# Substitutions in a nanobody designed against ThiS

The starting design was a 122-residue nanobody, modelled with all three CDR loops and part of its framework against the strands and adjoining loops of the thiamine biosynthesis protein ThiS from Methanosphaera.

Target sequence: MTIKLINKKDIKDIEISENTTIADILKKEEIPIETVVVKLNGDTVTEDEKVKNGDELEIIKVIYGG

Starting design: EVQLVESGGGLVQPGGSLTLSCAASGFTDNDYILAWYRQAPGKKRELVAGISVGGNAVYADSVKGRFTISRDNAKNSVYLQMNSLRAEDTAVYYCAAFEYDESNPYGYYVYWGQGTLVTVSS

Predicted complex (target, then binder):
């Protein structure tokens, strides 16, 4: 099954297995969890959320203010 | 001001074809994601197809092999070629643009067109 990953200026399919969490996807994409906020189908969620086939995941870089 | 204007919707028979167009204006460059979404009555809006500035395209499973997204960066336009249309493709189709901005706490400015109706019926 696949999801649509939106990261910066690119959109792509990524292949995932059942019970995959957003944290698993961030690890696979080599994105440190503490550097981003994520939206799943337009909703801000935590990285513990599981994804489903066809879900739309947006990766948003956190603006670090110190 | 960013504007997205869709066109090309209409009534078509099952098995038919239709081309949707979306003209984007107000952007300073072409470096944004363009997409087509659709919303059928009583259903959530869903992604149909998306395309990066470099031409990499993605599709919903339900439309793969039948629909083709393309973009013309010189005209700031995105197109959706819809072939082998089915009754379940009936929906309002929306053009969307995702403009990434690292200074925006929400990550993206997302722009939507007003929609164009596609009806697939005998």
């Amino acid at each position: 099954m696949t999801i649509k990953l939106i990261n910066k200026k690119d959109i792509k399919d990524i292949e995932i297995s059942e019970n995959t969490t957003i944290a698993d996807i961030l690890k696979k994409e080599e994105i440190p969890i503490e550097t981003v906020v994520v939206k799943l189908n337009g909703d801000t969620v935590t990285e513990d959320e599981k994804v489903k086939n066809g879900d739309e995941l947006e990766i948003i870089k956190v603006i670090y203010g110190g | 001001e960013v504007q997205l204007v869709e066109s090309g919707g209409g009534l078509v028979q099952p098995g038919g074809s239709l081309t949707l167009s979306c003209a984007a204006s107000g952007f300073t460059d072409n470096d944004y994601i363009l997409a087509w979404y659709r919303q059928a009555p009583g259903k959530k809006r869903e992604l149909v197809a998306g395309i990066s500035v470099g031409g990499n395209a993605v599709y919903a499973d339900s439309v793969k092999g039948r629909f083709t997204i393309s973009r013309d960066n010189a005209k700031n336009s995105v197109y959706l070629q819809m072939n082998s249309l089915r009754a379940e493709d009936t929906a309002v189709y929306y053009c969307a643009a995702f403009e990434y901005d690292e200074s925006n706490p929400y990550g993206y400015y997302v722009y939507w067109g007003q929609g164009t109706l596609v009806t697939v019926s005998s």

All structures and outcomes were computed, and experiments might show otherwise. Numbering is sequential along each chain and follows no antibody scheme.

In the binder's CDR1, Asp31 formed a salt bridge with target Lys9, and Ile33 lay against target residues 9–11. In CDR2, Ser52 and Asn56 hydrogen-bonded to the backbone of target Ile11, with Val58 packed alongside. Framework residues Tyr37, Leu47 and Asp61 met target Glu56, Lys4 and Asn53, respectively. In CDR3, Phe98, Tyr100 and Tyr108 together covered target Ile6 and Lys8.

## Pro50, Glu51 and Asn100

The binder was modified with proline in place of Gly50, glutamate in place of Ile51 and asparagine in place of Tyr100, and its predicted affinity fell. Tyr100 had rested against target Lys8, while the other two only grazed target Ile11. The mutant could not be placed reliably, leaving the cause unresolved.

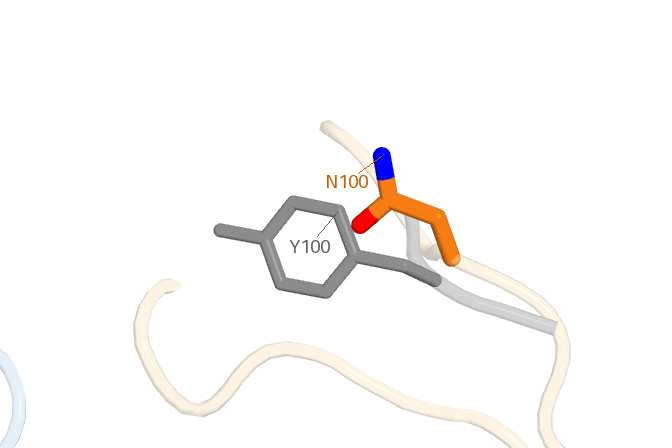
Asparagine in place of Tyr100, with the old binder overlaid on the new pose; old side chains are gray, new ones orange and target residues blue, though none is close enough to appear here. Throughout, dashed lines are the polar contacts of just the one model drawn; the text goes by what most predictions agree on, which may be fewer bonds.

## Glu31, Asp52 and Phe103

With glutamate in place of Asp31, aspartate in place of Ser52 and phenylalanine in place of Ser103, the binder was predicted to hold the target more loosely than the running best. No dependable pose emerged. Ser52 had hydrogen-bonded to target Asp10, so a carboxylate there may have been repelled.

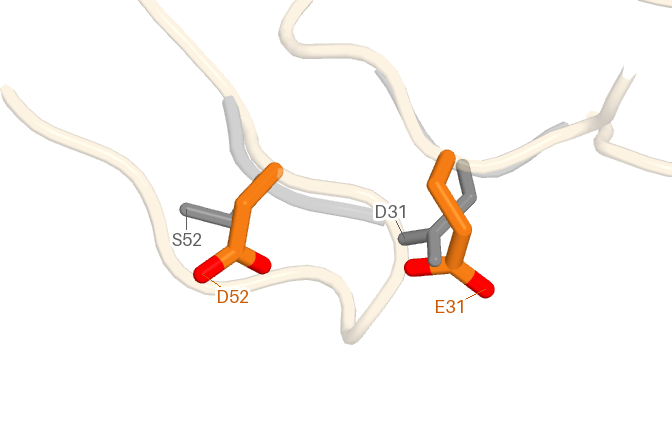
Binder Asp52 and Glu31, with the old binder overlaid and no target residue nearby.

## Glu58, Thr59 and Asp102

Calculations indicated that glutamate in place of Val58, threonine in place of Tyr59 and aspartate in place of Glu102 disfavored complex formation. Val58 had nestled among target Lys4, Ile11, Lys12 and Asp13. That fit may have suffered, although the mutant's position was uncertain.

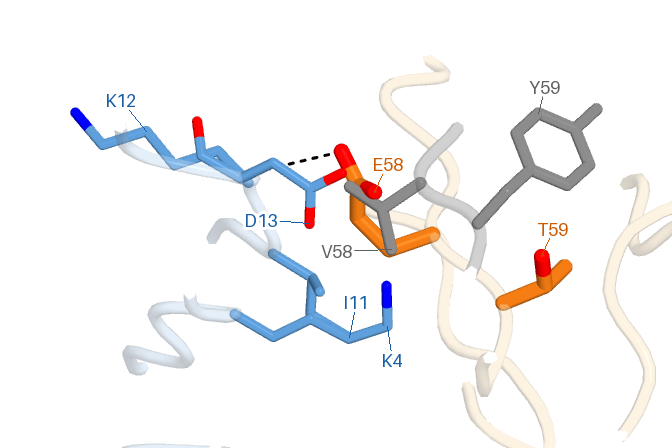
Binder Glu58 and Thr59 with target Lys4, Ile11, Lys12 and Asp13.

## Gln58 and Phe105

Given glutamine in place of Val58 and phenylalanine in place of Pro105, the modelled binder bound less readily. Its pose was unreliable. Either losing the compact valine or freeing the CDR3 backbone from proline's constraint could have contributed.

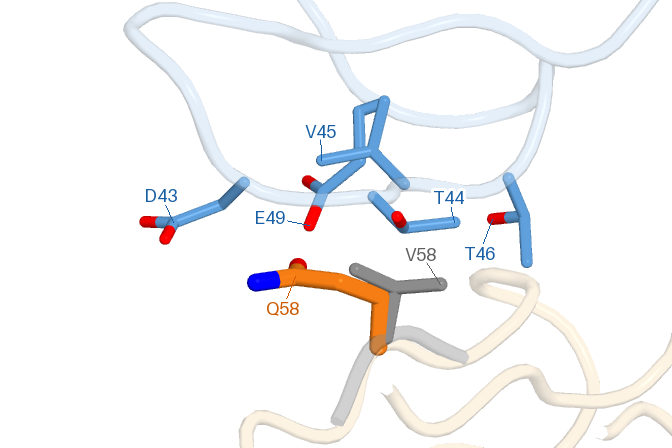
Binder Gln58 with target residues 43–46 and Glu49, the old binder overlaid.

## Phe33

The mutant with phenylalanine in place of Ile33 was expected to bind less avidly than the running best. Isoleucine had fitted against target Lys9, Asp10 and Ile11. The ring may have been too bulky there, but no trustworthy pose was available to confirm this.

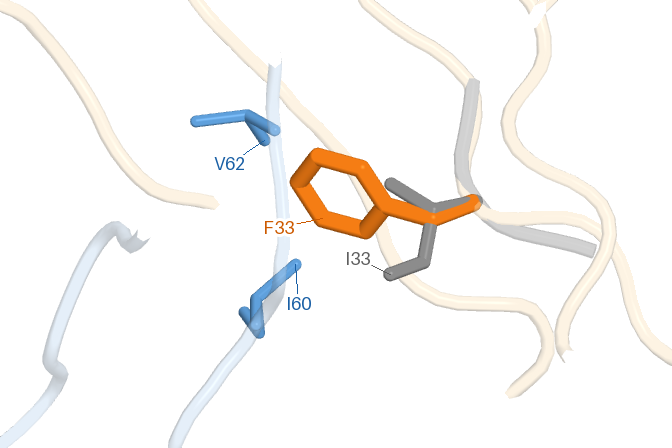
Binder Phe33 with target Ile60 and Val62, the old binder overlaid.

## Val52 and Trp102

With valine in place of Ser52 and tryptophan in place of Glu102, predicted binding deteriorated. Valine lacked serine's hydrogen-bonding hydroxyl, and tryptophan added bulk where glutamate had only brushed target Ile63. The new contacts could not be established.

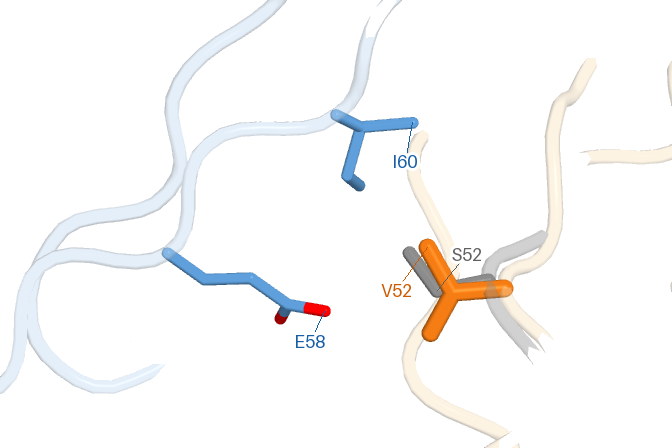
Binder Val52 with target Glu58 and Ile60, the old binder overlaid.

## Trp31 and His52

Introducing tryptophan in place of Asp31 and histidine in place of Ser52 lowered the computed affinity. The pose was uncertain, but both substitutions exchanged small polar groups for rings, and tryptophan could not preserve the salt bridge to target Lys9.

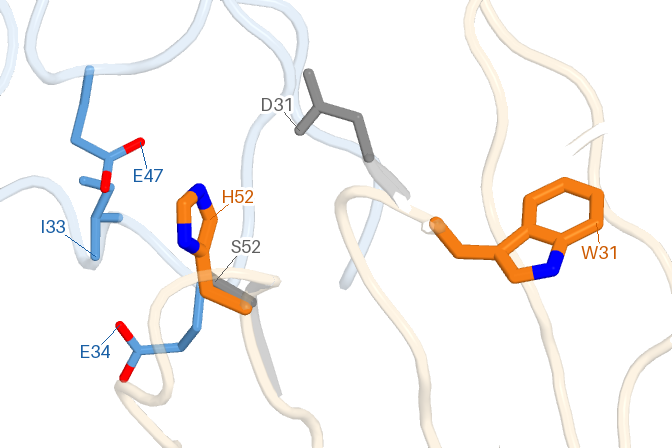
Binder His52 and Trp31 with target Ile33, Glu34 and Glu47, the old binder overlaid.

## Glu59

With glutamate in place of Tyr59, the modelled binder held on about as tightly as the running best, which remained the starting design. The hydrogen bond to target Lys4 persisted. It came from the binder's backbone, which probably explained the tolerance for a different side chain.

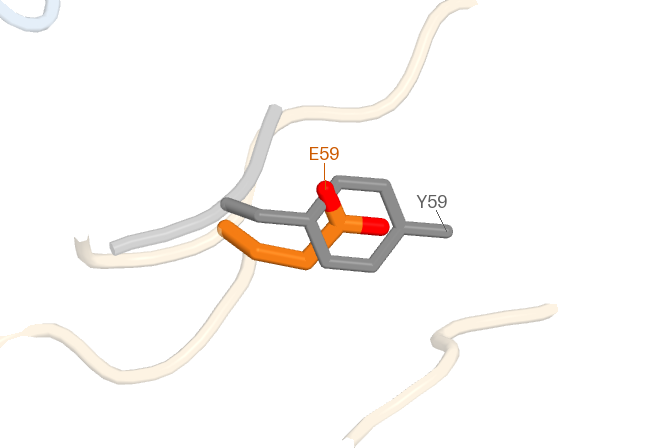
Glutamate in place of Tyr59, with no target residue close enough to draw.

## His98

Calculations indicated that histidine in place of Phe98 favored complex formation, and this mutant became the running best. Packing against target Ile6 gave way to a hydrogen bond with target Glu58, suggesting that a polar ring suited this partly acidic patch. Binder Tyr108 shifted from target Ile6 to Ile60, and binder Ser52 lost its bond to the target Ile11 backbone.

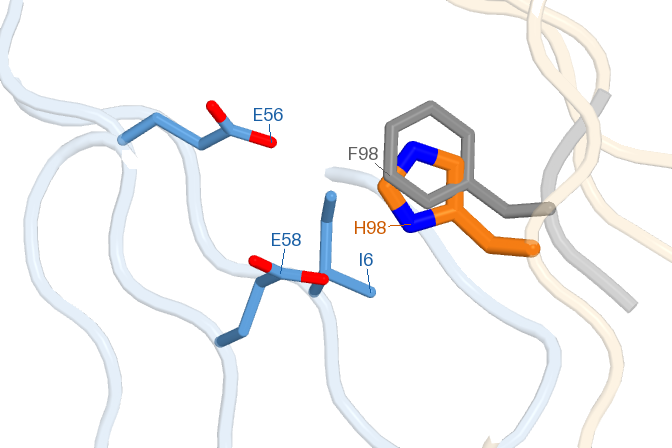
Histidine in place of Phe98, with target Ile6, Glu56 and Glu58.

## Pro33, Asn52 and Pro108

Carrying proline in place of Ile33, asparagine in place of Ser52 and proline in place of Tyr108, the binder was predicted to bind far less readily. It adopted no convincing pose. The prolines replaced two packing side chains and may also have distorted the backbone.

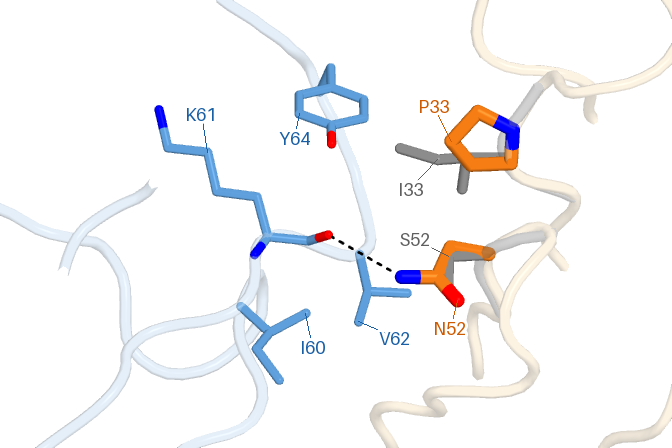
Binder Pro33 and Asn52 with target Ile60, Lys61, Val62 and Tyr64, the old binder overlaid.

## Tyr98 and Val104

The mutant with tyrosine in place of His98 and valine in place of Asn104 was expected to bind far less avidly than the running best. Tyr98 packed against target Ile6 and hydrogen-bonded to target Glu56 instead of Glu58, while position 104 stayed peripheral. Binder Ser52 and Tyr108 regained their contacts with target Ile11 and Ile6. A larger ring may have restored the earlier arrangement, although the contacts did not explain so large a decline.

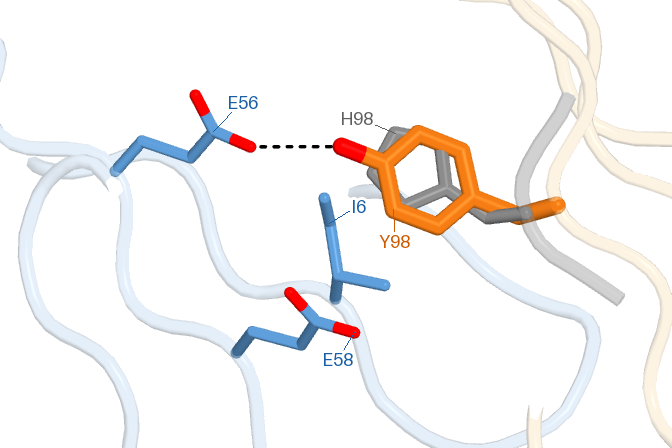
Tyrosine in place of His98, with target Ile6, Glu56 and Glu58.

## Leu33, Leu58 and Asn101

The binder received leucine in place of Ile33, leucine in place of Val58 and asparagine in place of Asp101, and its predicted affinity fell sharply. Both leucines preserved hydrophobicity but removed β-branching, so shape may have mattered. Without a reliable pose or separate mutants, this remained tentative.

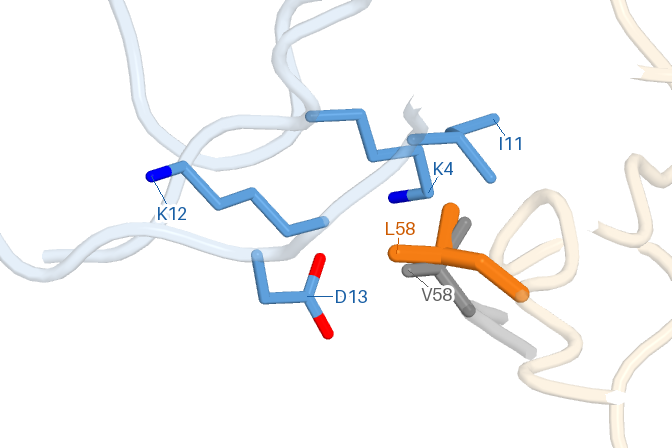
Leucine in place of Val58, with target Lys4, Ile11, Lys12 and Asp13.

## Trp58 and Lys98

With tryptophan in place of Val58 and lysine in place of His98, the modelled binder held on far more loosely than the running best. Its placement was doubtful. Tryptophan may have crowded the valine's site, and flexible lysine may have been a poor replacement for histidine beside target Glu58.

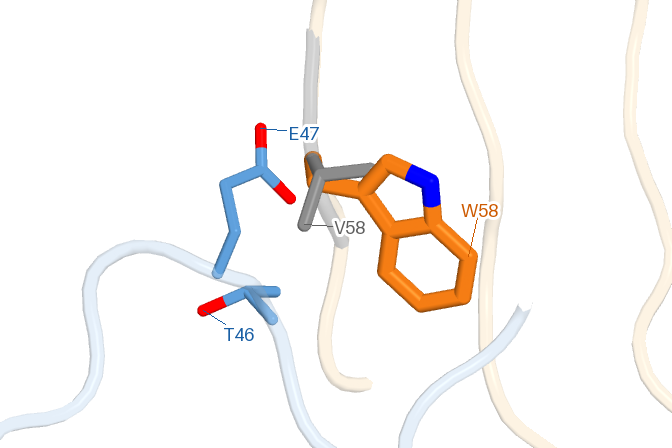
Binder Trp58 with target Thr46 and Glu47, the old binder overlaid.

## Asp99 and Asn108

In the calculations, aspartate in place of Glu99 and asparagine in place of Tyr108 favored association, and both were carried forward. Asn108 kept the packing against target Ile60 and added a hydrogen bond to the backbone of target Lys61, a residue that binder Tyr100 now also contacted. Position 99 made no persistent contact in either form, so the small amide was the likelier contributor, though it was not tested alone.

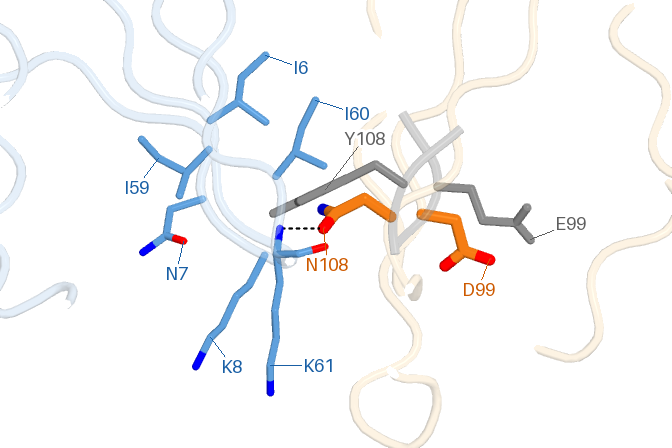
Binder Asn108 and Asp99 with target residues 6–8 and 59–61.

## Asn32, Thr57 and Val104

Given asparagine in place of Tyr32, threonine in place of Ala57 and valine in place of Asn104, the mutant was predicted to bind more readily and became the running best. Of these, only Thr57 reached the target, grazing Asp13, so the effect was probably indirect. Binder Tyr106 gained a backbone-to-backbone hydrogen bond with target Lys61 and packed against target Val62, while binder Asn108 bonded to the target Ile59 backbone. Binder His98 lost its bond to target Glu58.

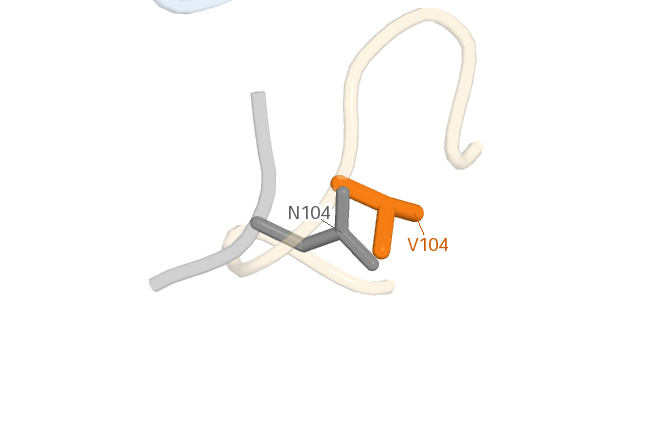
Valine in place of Asn104, with no target residue nearby.

## Ser56

The binder with serine in place of Asn56 was expected to bind about as avidly as the running best, and was not retained. Both small polar residues hydrogen-bonded to the backbone of target Ile11.

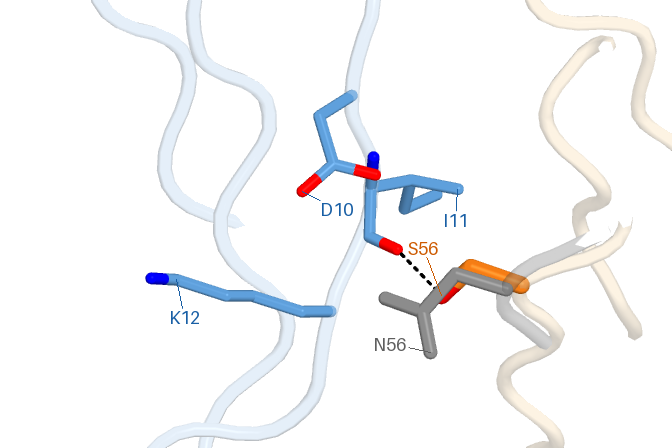
Serine in place of Asn56, with target Asp10, Ile11 and Lys12.

## Ser53

With serine in place of Val53, predicted binding held roughly steady, and valine was kept. Neither residue made lasting contact with the target.

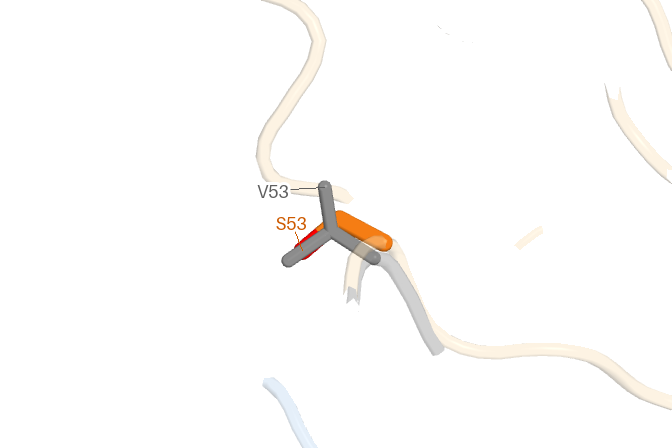
Serine in place of Val53, with no target residue nearby.

## Val98

Introducing valine in place of His98 greatly reduced the computed affinity. Histidine had by then settled against target Ile6, which valine scarcely reached, and the backbone bond between binder Tyr106 and target Lys61 disappeared. Histidine therefore seemed to support the CDR3 arrangement even without its earlier hydrogen bond.

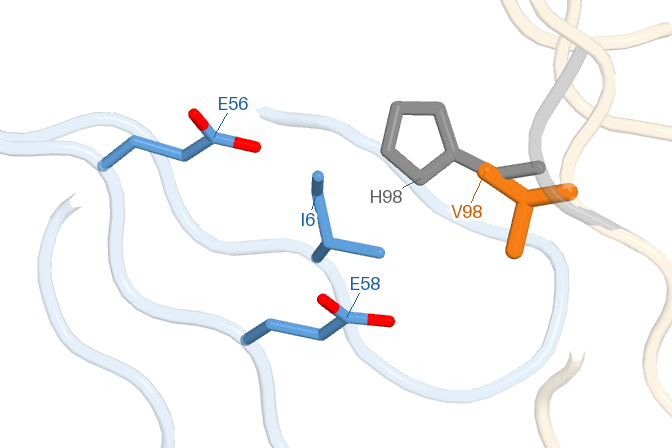
Valine in place of His98, with target Ile6, Glu56 and Glu58.

## The final design and the target's preferences

The overall best design carried Asn32, Thr57, His98, Asp99, Val104 and Asn108. It was predicted to bind far better than the starting design, with moderate confidence in its interface.

Final design: EVQLVESGGGLVQPGGSLTLSCAASGFTDNDNILAWYRQAPGKKRELVAGISVGGNTVYADSVKGRFTISRDNAKNSVYLQMNSLRAEDTAVYYCAAHDYDESVPYGNYVYWGQGTLVTVSS

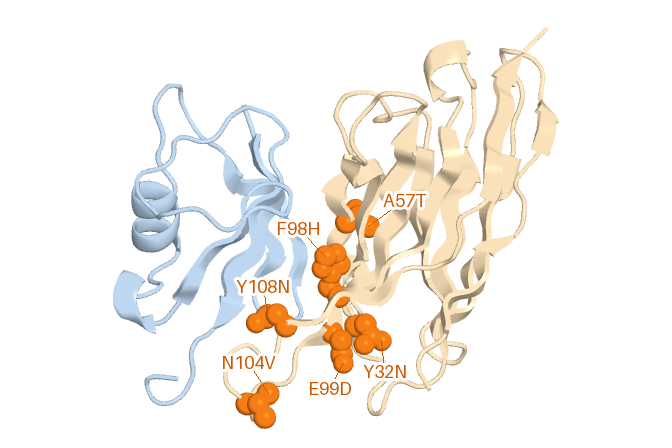
The final complex, with the target pale blue, the binder pale orange and side chains that differ from the start as orange spheres.

The predictions favored a binder that engaged two stretches of ThiS. Along target residues 4–13, they favored keeping acidic Asp31 opposite target Lys9, the β-branched hydrophobic residues Ile33 and Val58, and a small serine at 52. Only position 33 among these was tested alone. Binder positions 56 and 59 tolerated substitutions that preserved their hydrogen bonds, and the contacting framework residues were never varied.

Along target residues 59–62, the predictions favored hydrogen bonds to the target backbone, supplied by binder Asn108 and the main chain of Tyr106, together with packing on target Ile60 and Val62. The best-supported single choice was the compact polar ring of His98 beside target Ile6, which outperformed both phenylalanine and valine.

The predictions disfavored phenylalanine at binder position 33. Less certainly, because the substitutions came in groups, they also argued against longer or bulkier residues at 58, replacements for Ser52, and prolines at 33, 50 or 108.